Designing a minibinder against the regulatory protein AsnC

A methionine at the end of an exposed β-strand was the landmark of this site on the regulatory protein AsnC. The strand also carried two arginines and a glutamate, and beside it ran a helix with acidic, amide and isoleucine side chains. The binder was an 83-residue miniprotein. All structures and binding changes here were computed, and none was observed experimentally.

Target sequence: MAVDELDTRILRLLLEQPRTSVREYARVLGIARGTLQARLDRMERDGVITGTGPFLSPAALGHPVLAFVHIEVTQGHLDEVGDALAAVPEIIEAFSITGGGDLLTRVAARDNGHLEDVIQRLIQLPGVVRTRTEMALRERVPHRLLPLVESVGRAAVKEPRETHEPRER

Starting binder sequence: GSTVLSIIITLDEKDGKIERLVITRDSKAKNYKEAILIALDYAEAQDVSLEKLIEDIKKYAPNAKVEIKDNTLTITITDDDLQ

Predicted complex (target, then binder):
Amino acid sequence: MAVDELDTRILRLLLEQPRTSVREYARVLGIARGTLQARLDRMERDGVITGTGPFLSPAALGHPVLAFVHIEVTQGHLDEVGDALAAVPEIIEAFSITGGGDLLTRVAARDNGHLEDVIQRLIQLPGVVRTRTEMALRERVPHRLLPLVESVGRAAVKEPRETHEPRER
Amino acid sequence: GSTVLSIIITLDEKDGKIERLVITRDSKAKNYKEAILIALDYAEAQDVSLEKLIEDIKKYAPNAKVEIKDNTLTITITDDDLQ
């Protein structure tokens, strides 16, 4: 379940050199290909690795306007509204957040007119009471996972793996 | 009356540029698309006087309540102000 130092070195390579072969990863890591494959299989099985793919820029896809849209939903309509969000391509992620009934979305739009059109579609969904829109003005930290992987790796070295889970079993 | 549209703009203390824009829109709010687009466009341009922004928004929402506190402009439209 938890990742160790070798796992984090593998994850680092996958994130930094995603188009390299398993053979080359094993060579760089100084381990047998079978060992690497077993680690990859386990990390996939355990949900550490959830998929592969390129990182994309909404701005380069012609959608440079980024907004965070909080959606207030009538009691009992959260699942219906949440499912409807999946059909809106401009919503690039969405979460139910604390406080019941509320959704937080990340919206990418071509321009301000398009953003307003998207919000208009959201507010017309059955069960939506109100939207609250905040414009993203400047990206301070891009979406990324490599520094988190490195932080986990440093913790694994300083406190070698002993599963210290509270009250399991 | 209850609020149907709220536009909140926070300015940076040092350079006076728009640091934050928050638009709250009730599902009952209609016919305020132009006021919303004005606020969005002014925030994008970053070359705006608040007085000009208020004037332009009031063209479409003449009874909007305007409050300036610290670095924050709040424009509020209630259901009593519907046009």

At the start, the binder's second strand paired with the target strand, while its first helix lay against the target helix. Below, residues numbered above 100 belong to the target and the rest to the binder. Each step made one or more swaps in the reference, the best design up to then.

1. Leu21, on the binder's pairing strand, packed against target Met135 and was changed to Arg. Predicted binding worsened sharply, and the variant could not be placed on the target with confidence. A charged side chain was probably a poor substitute in this greasy contact. The starting design remained the reference.

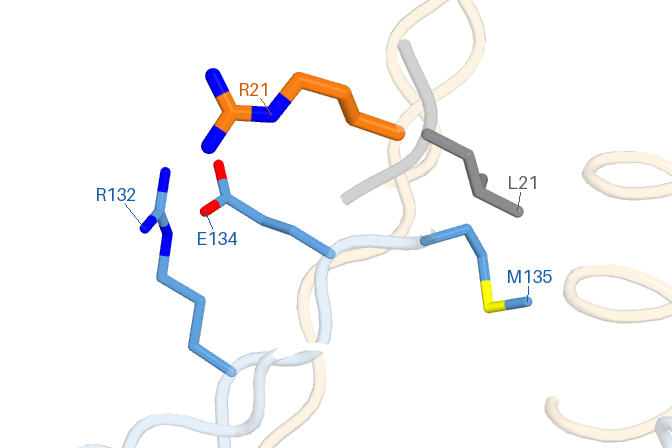
Leu21 to Arg, overlaid on the earlier pose near target Arg132, Glu134 and Met135, with the old side chain gray, the new one orange and target residues blue. These views use one predicted model apiece and draw its polar contacts as dashes; the text goes by what most predictions agree on, which may be fewer bonds.

2. Asp26 went to Asn and Asp41 to Ala. The first, in a loop, had formed a salt bridge with target Arg130; the second, on the helix, had hydrogen-bonded to Asn112. The pair reduced predicted binding and was dropped. Asn26 only grazed the target, Ala41 made no lasting contact, and binder Lys33 lost its hold on Glu116 and Asp117. New packing by Ile38 and Tyr42 apparently did not make up for the lost polar contacts.

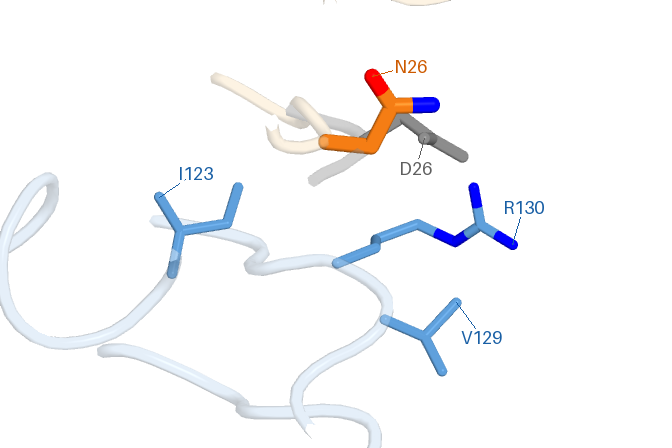
Asp26 to Asn, with target Ile123, Val129 and Arg130.

3. Arg20 to Phe replaced a strand residue that bridged to target Glu134 but also sat near the like charge of Arg132. The swap was expected to leave the complex about as stable, and the reference stayed. Phe20 found no steady partner. Losing an attraction and a repulsion together may have roughly canceled out.

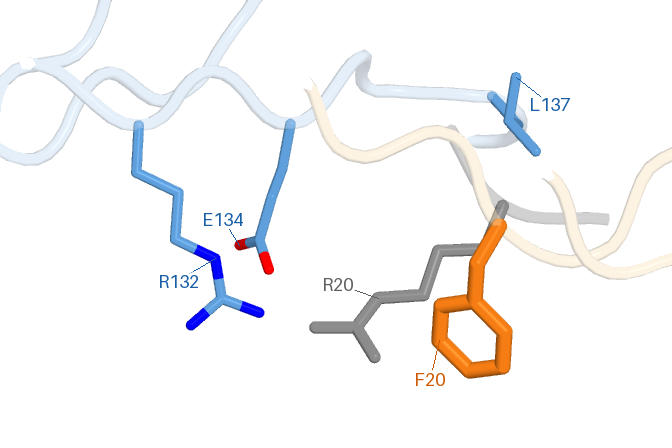
Arg20 to Phe, with target Arg132, Glu134 and Leu137.

4. Leu21 to His was combined with Asp26 to Pro, changing the residues that met target Met135 and Arg130. Computed affinity fell steeply, no reliable pose emerged, and both swaps were discarded. Histidine is more polar than leucine, and proline both removes the charge and constrains the loop, so either could have been responsible.

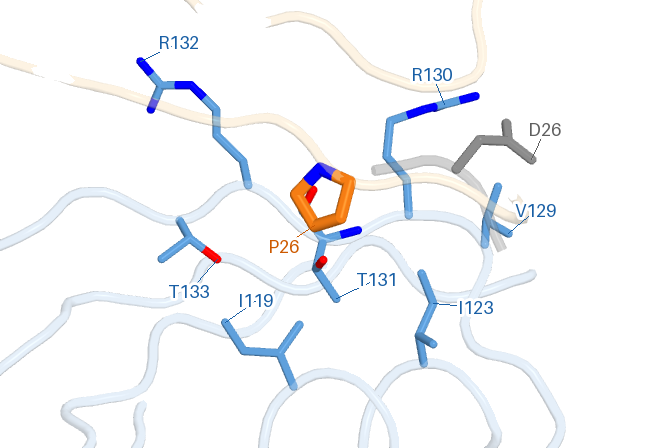
Asp26 to Pro, overlaid on the earlier pose near target Ile123, Val129, Arg130 and Thr131.

5. Ile18 went to Glu and Val22 to Ala. Ile18, in a loop, had only brushed target Leu137, whereas Val22 had packed on Arg132 and Glu134. The prediction was weaker binding than the reference, which was retained. Glu18 remained peripheral and Ala22 scarcely reached the target strand, although binder Thr24 gained a hydrogen bond to Arg132. The lost valine packing was a plausible cause, but it was not tested alone.

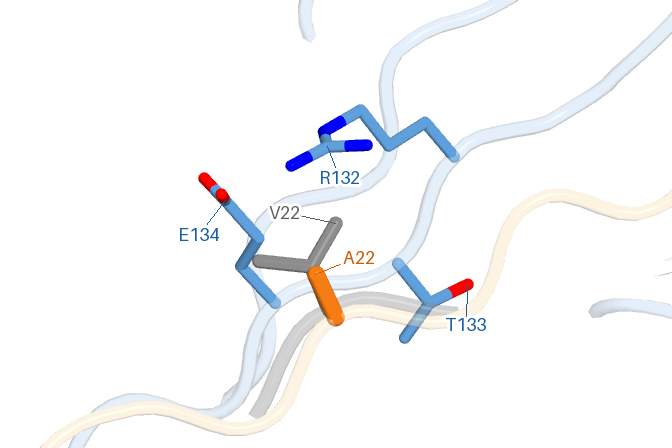
Val22 to Ala, with target Arg132, Thr133 and Glu134.

6. Ile18, at the fringe near target Leu137, became Met, and Leu21, against Met135, became Asp. The combination appeared highly unfavorable to predicted binding and was not kept. Again there was no trustworthy pose. As in step 1, a charge in place of the leucine was the likely problem, though Met18 could not be cleared.

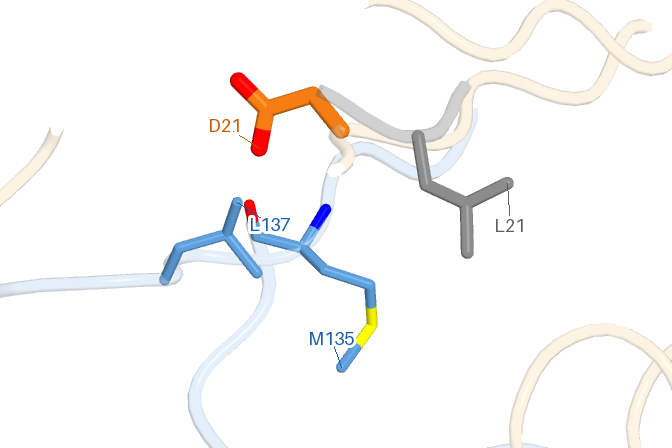
Leu21 to Asp, overlaid on the earlier pose near target Met135 and Leu137.

7. Arg20, lying by target Arg132 and Glu134, was changed to Pro. Modelled binding worsened, so the reference stood. Pro20 had no steady contact, and neighboring Leu21 lost its packing on Met135. Since Phe had been tolerated here, the missing salt bridge was an unlikely explanation; proline more probably distorted the strand that presented Leu21.

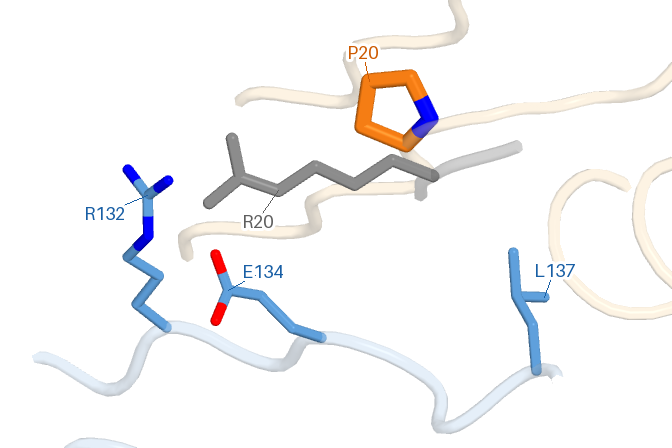
Arg20 to Pro, with target Arg132, Glu134 and Leu137.

8. On the binder helix, Lys33 went to Arg and Ile36 to Phe. Both had packed on target Glu116, and Lys33 had also formed a salt bridge with Asp117. Together they did not appreciably alter predicted binding, and neither was adopted at this step. Arg33 reproduced the lysine's contacts, and Phe36 additionally reached Ile119, with no evident net benefit.

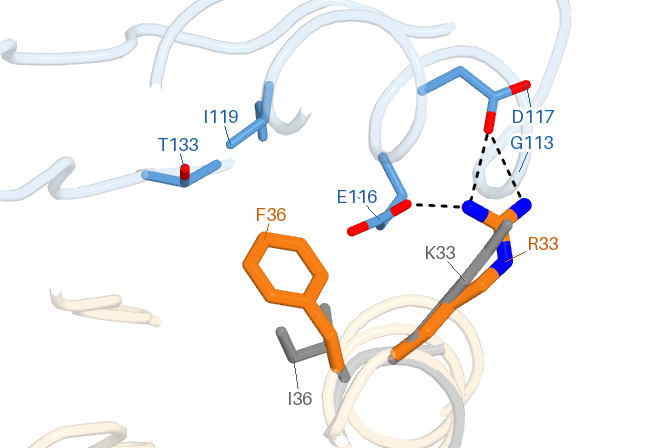
Lys33 to Arg and Ile36 to Phe, with target Glu116, Asp117 and Ile119.

9. Ser27, at the start of the binder helix, was changed to Lys. The serine had packed on target Ile123 and made a backbone hydrogen bond with Val129. This swap was expected to strengthen the complex, and it entered the reference. Lys27 hydrogen-bonded to the backbone of Ile123, Leu125 and Val128, where the target helix ended in a loop. Such turns expose carbonyl oxygens, and a long, positive side chain probably suited them by capping the helix. Nearby, binder Arg25 traded its hydrogen bond with Gln120 for packing on Ile119.

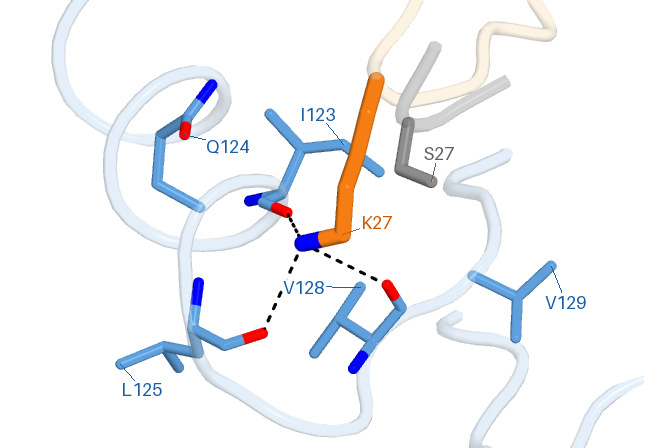
Ser27 to Lys, with target Ile123, Gln124, Leu125, Val128 and Val129.

10. Val22 went to Ile and Arg25 to Gln. Val22 had packed on target Arg132 and Glu134; Arg25, on the same strand, had bridged to Glu116, packed on Ile119 and paired with the Thr131 backbone. Computed affinity held steady, and the reference was unchanged. Ile22 kept the valine's contacts, while Gln25 kept the backbone pairing, hydrogen-bonded to Gln120 and packed on Ile123. Lys27 exchanged two hydrogen bonds for other contacts, and Arg20 lost its salt bridge. Gains and losses seemed to balance.

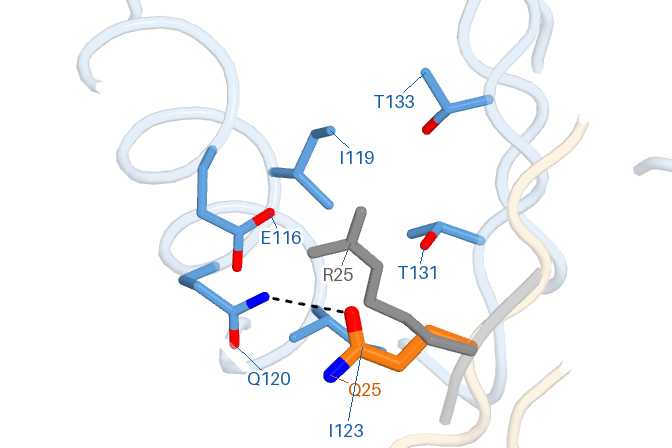
Arg25 to Gln, with target Glu116, Ile119, Gln120, Ile123 and Thr131.

11. Thr3 went to Val, Lys33 to Arg and Leu40 to Met. Thr3, on the first strand, had just grazed target Arg130, and Lys33 had engaged Glu116 and Asp117. Leu40, on the helix, had packed on Asn112 and Met135, with a backbone hydrogen bond to Asn112. Predicted binding improved over the reference, and all three were carried forward. Val3 had no steady contact, Arg33 kept the Asp117 salt bridge, and Met40 stayed on Asn112 while packing on Leu115 in place of Met135. Binder Arg25 also gained contacts with Ile123 and Thr131. Flexible methionine may have fitted the target helix better, but no swap could be credited alone.

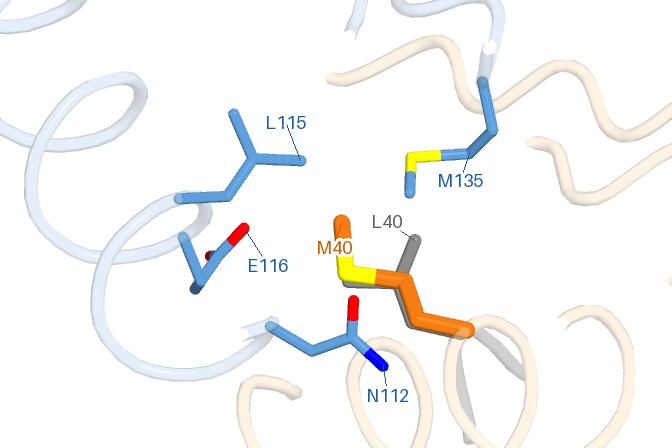
Leu40 to Met, with target Asn112, Leu115, Glu116 and Met135.

12. Leu21 went to Ile and Ile23 to Ala. Leu21 by now made a backbone hydrogen bond with target Met135 as well as packing on it, and Ile23 paired with the Thr133 backbone. The swaps appeared strongly unfavorable to modelled binding and were rejected. Ala23 kept its backbone bond, but Ile21 made only glancing contact. Leucine's shape may have mattered as well as its hydrophobicity, though shrinking residue 23 could also have loosened the binder's own packing.

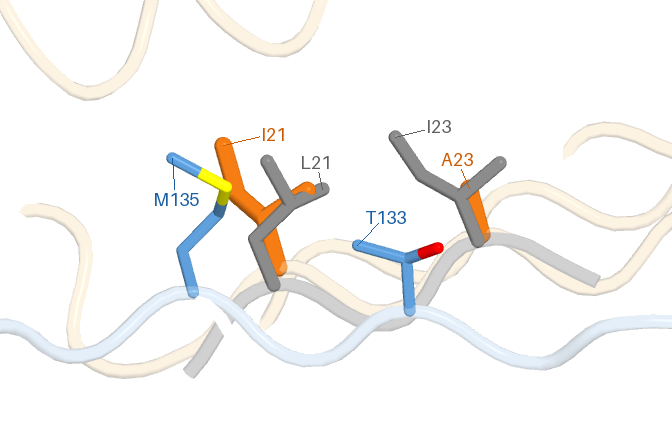
Leu21 to Ile and Ile23 to Ala, with target Thr133 and Met135.

13. Ile23, paired with target Thr133, became Phe, and Arg33, bridged to Asp117, became Gln. Predicted binding worsened, and the reference stayed. Phe23 kept the pairing and added packing on Ile119, Thr133 and Met135, while Gln33 rested on Glu116 and Gln120 without a salt bridge. Binder Arg25 shifted and Ile36 left Glu116. The lost charge pair, crowding by the ring, or both may have outweighed the new packing.

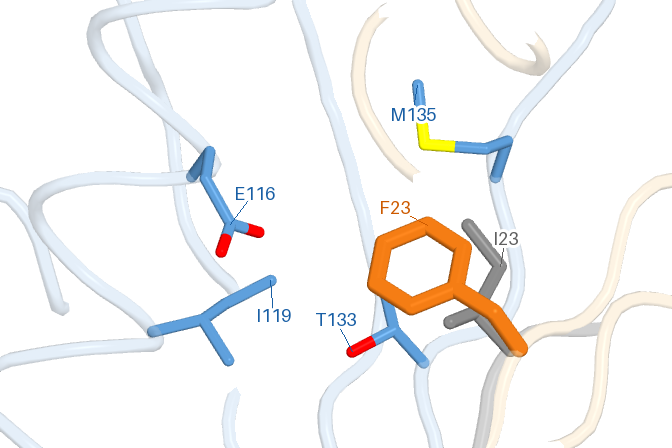
Ile23 to Phe, with target Glu116, Ile119, Thr133 and Met135.

14. Arg33, the partner of target Asp117, was changed to Leu on its own. This reduced predicted binding and was not kept. Leu33 packed on Glu116, but the salt bridge was gone, as were the hydrogen bonds from Leu21 to Met135 and Arg25 to Thr131. This was the cleanest indication that the acidic patch preferred a positive partner.

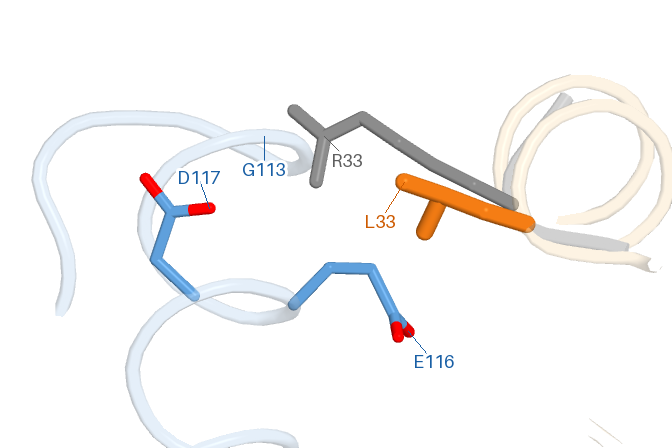
Arg33 to Leu, with target Gly113, Glu116 and Asp117.

15. Val22, which packed on target Arg132 and Glu134, went to Asp, and Ile23, opposite Thr133, went to Trp. The pair was expected to weaken the complex greatly and was discarded. Asp22 sat close to the like charge of Glu134, and binder Arg20 lost its salt bridge to that residue. Trp23 made the same contacts as Phe had. Charge repulsion was a likely contributor, perhaps compounded by the bulky ring.

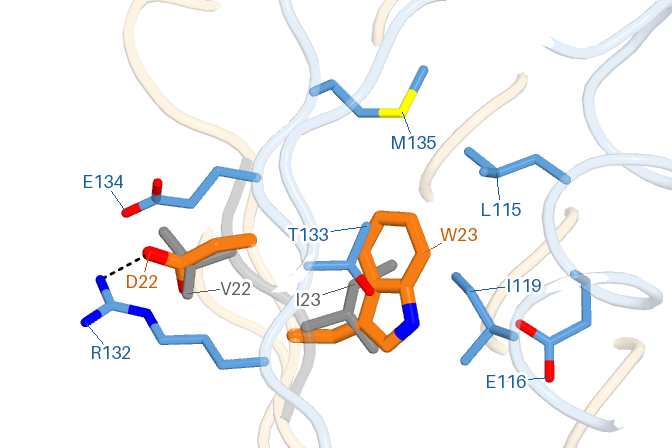
Ile23 to Trp and Val22 to Asp, with target Ile119, Arg132, Thr133, Glu134 and Met135.

16. Arg20 went to Ile, Leu21 to Ser and Leu37 to Pro. The old residues had engaged target Glu134, Met135 and Asn112, respectively. Computed affinity fell sharply, no dependable pose was found, and the reference remained. Serine offered little to pack against methionine, and proline probably disrupted the binder helix; their effects could not be separated.

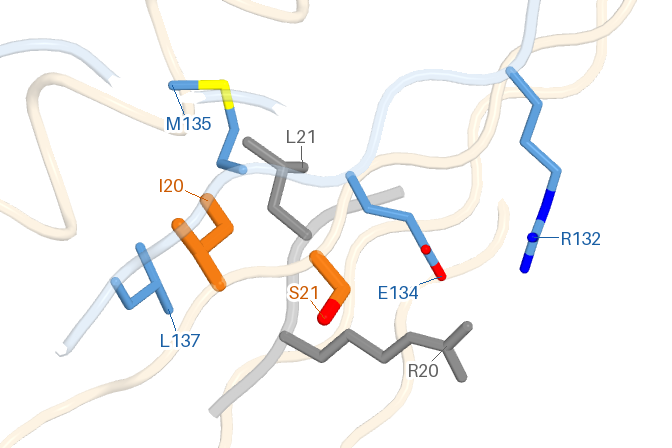
Leu21 to Ser and Arg20 to Ile, overlaid on the earlier pose near target Arg132, Glu134, Met135 and Leu137.

17. Leu11 went to Tyr and Arg25 to Gln. Leu11, on the first strand, had no steady target contact, while Arg25 bridged to Glu116, packed on Ile119 and Ile123, and hydrogen-bonded to Thr131. The prediction was stronger binding, and this became the reference. Tyr11 likewise made no steady contact. Gln25 hydrogen-bonded to both Glu116 and Gln120, keeping the Ile123 packing and Thr131 backbone pairing, and binder Leu37 gained packing on Gly113. An amide can both donate and accept hydrogen bonds, which may have suited this spot. Still, Gln25 had brought no net gain in the company of step 10, so Tyr11 or the intervening swaps may have mattered.

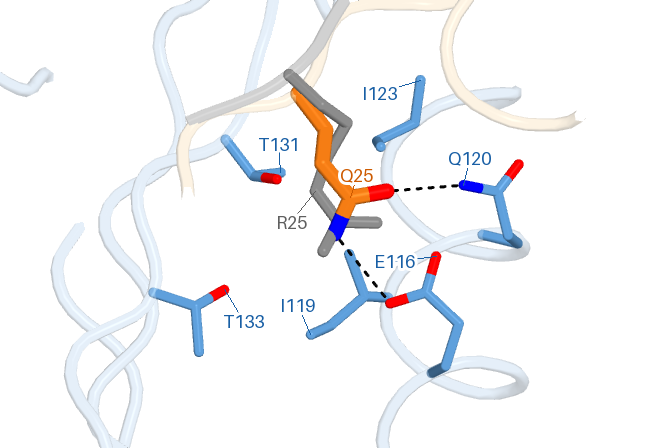
Arg25 to Gln, with target Glu116, Ile119, Gln120, Ile123 and Thr131.

18. Ile23, paired with target Thr133, became Val, and Arg33, bridged to Asp117, became Trp. The combination appeared very unfavorable to predicted binding and was not adopted. Val23 kept the backbone bond, Trp33 only packed on Glu116, and Leu37 lost Gly113. The missing salt bridge fitted steps 13 and 14, but the contacts did not explain why this loss was so large.

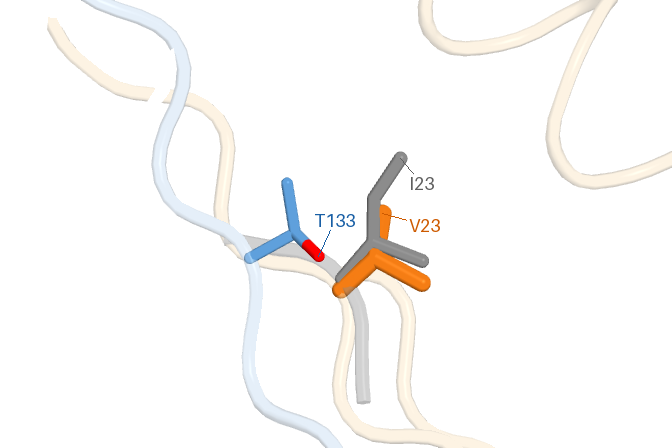
Ile23 to Val, with target Thr133.

The best design was the one from step 17, predicted to bind far better than the start and with a confidently modelled interface. It carried Thr3 to Val, Leu11 to Tyr, Arg25 to Gln, Ser27 to Lys, Lys33 to Arg and Leu40 to Met.

Final binder sequence: GSVVLSIIITYDEKDGKIERLVITQDKKAKNYREAILIAMDYAEAQDVSLEKLIEDIKKYAPNAKVEIKDNTLTITITDDDLQ

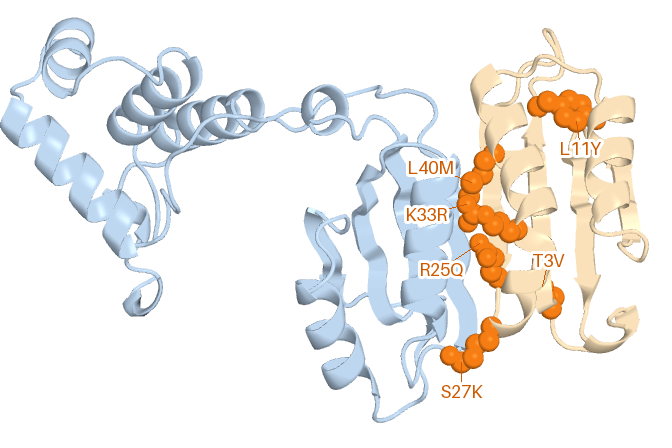
The final complex, with the target pale blue, the binder pale orange and side chains that differ from the start as orange spheres.

The predictions favored a binder strand whose residues 21, 23 and 25 paired with the backbone of target Met135, Thr133 and Thr131. On that strand they favored leucine at 21 against Met135, valine or isoleucine at 22, and glutamine or arginine at 25 facing the target helix. Isoleucine was the safest choice at 23, although its replacements were never tested alone, and position 20 could do without its charge.

On the binder helix, the predictions favored lysine at 27 to reach the backbone at the end of the target helix, and a positive residue at 33 for Asp117. The best design also had hydrophobic side chains at 36, 37 and 40 and hydrogen bonds from Asp41 and Glu44 to Asn112. Predicted binding suffered in designs with a charged or polar residue at 21, an acid at 22 beside Glu134, a neutral residue at 33, or proline in or next to the contacting strand and helix. Extra aromatic packing was no guarantee of a better prediction.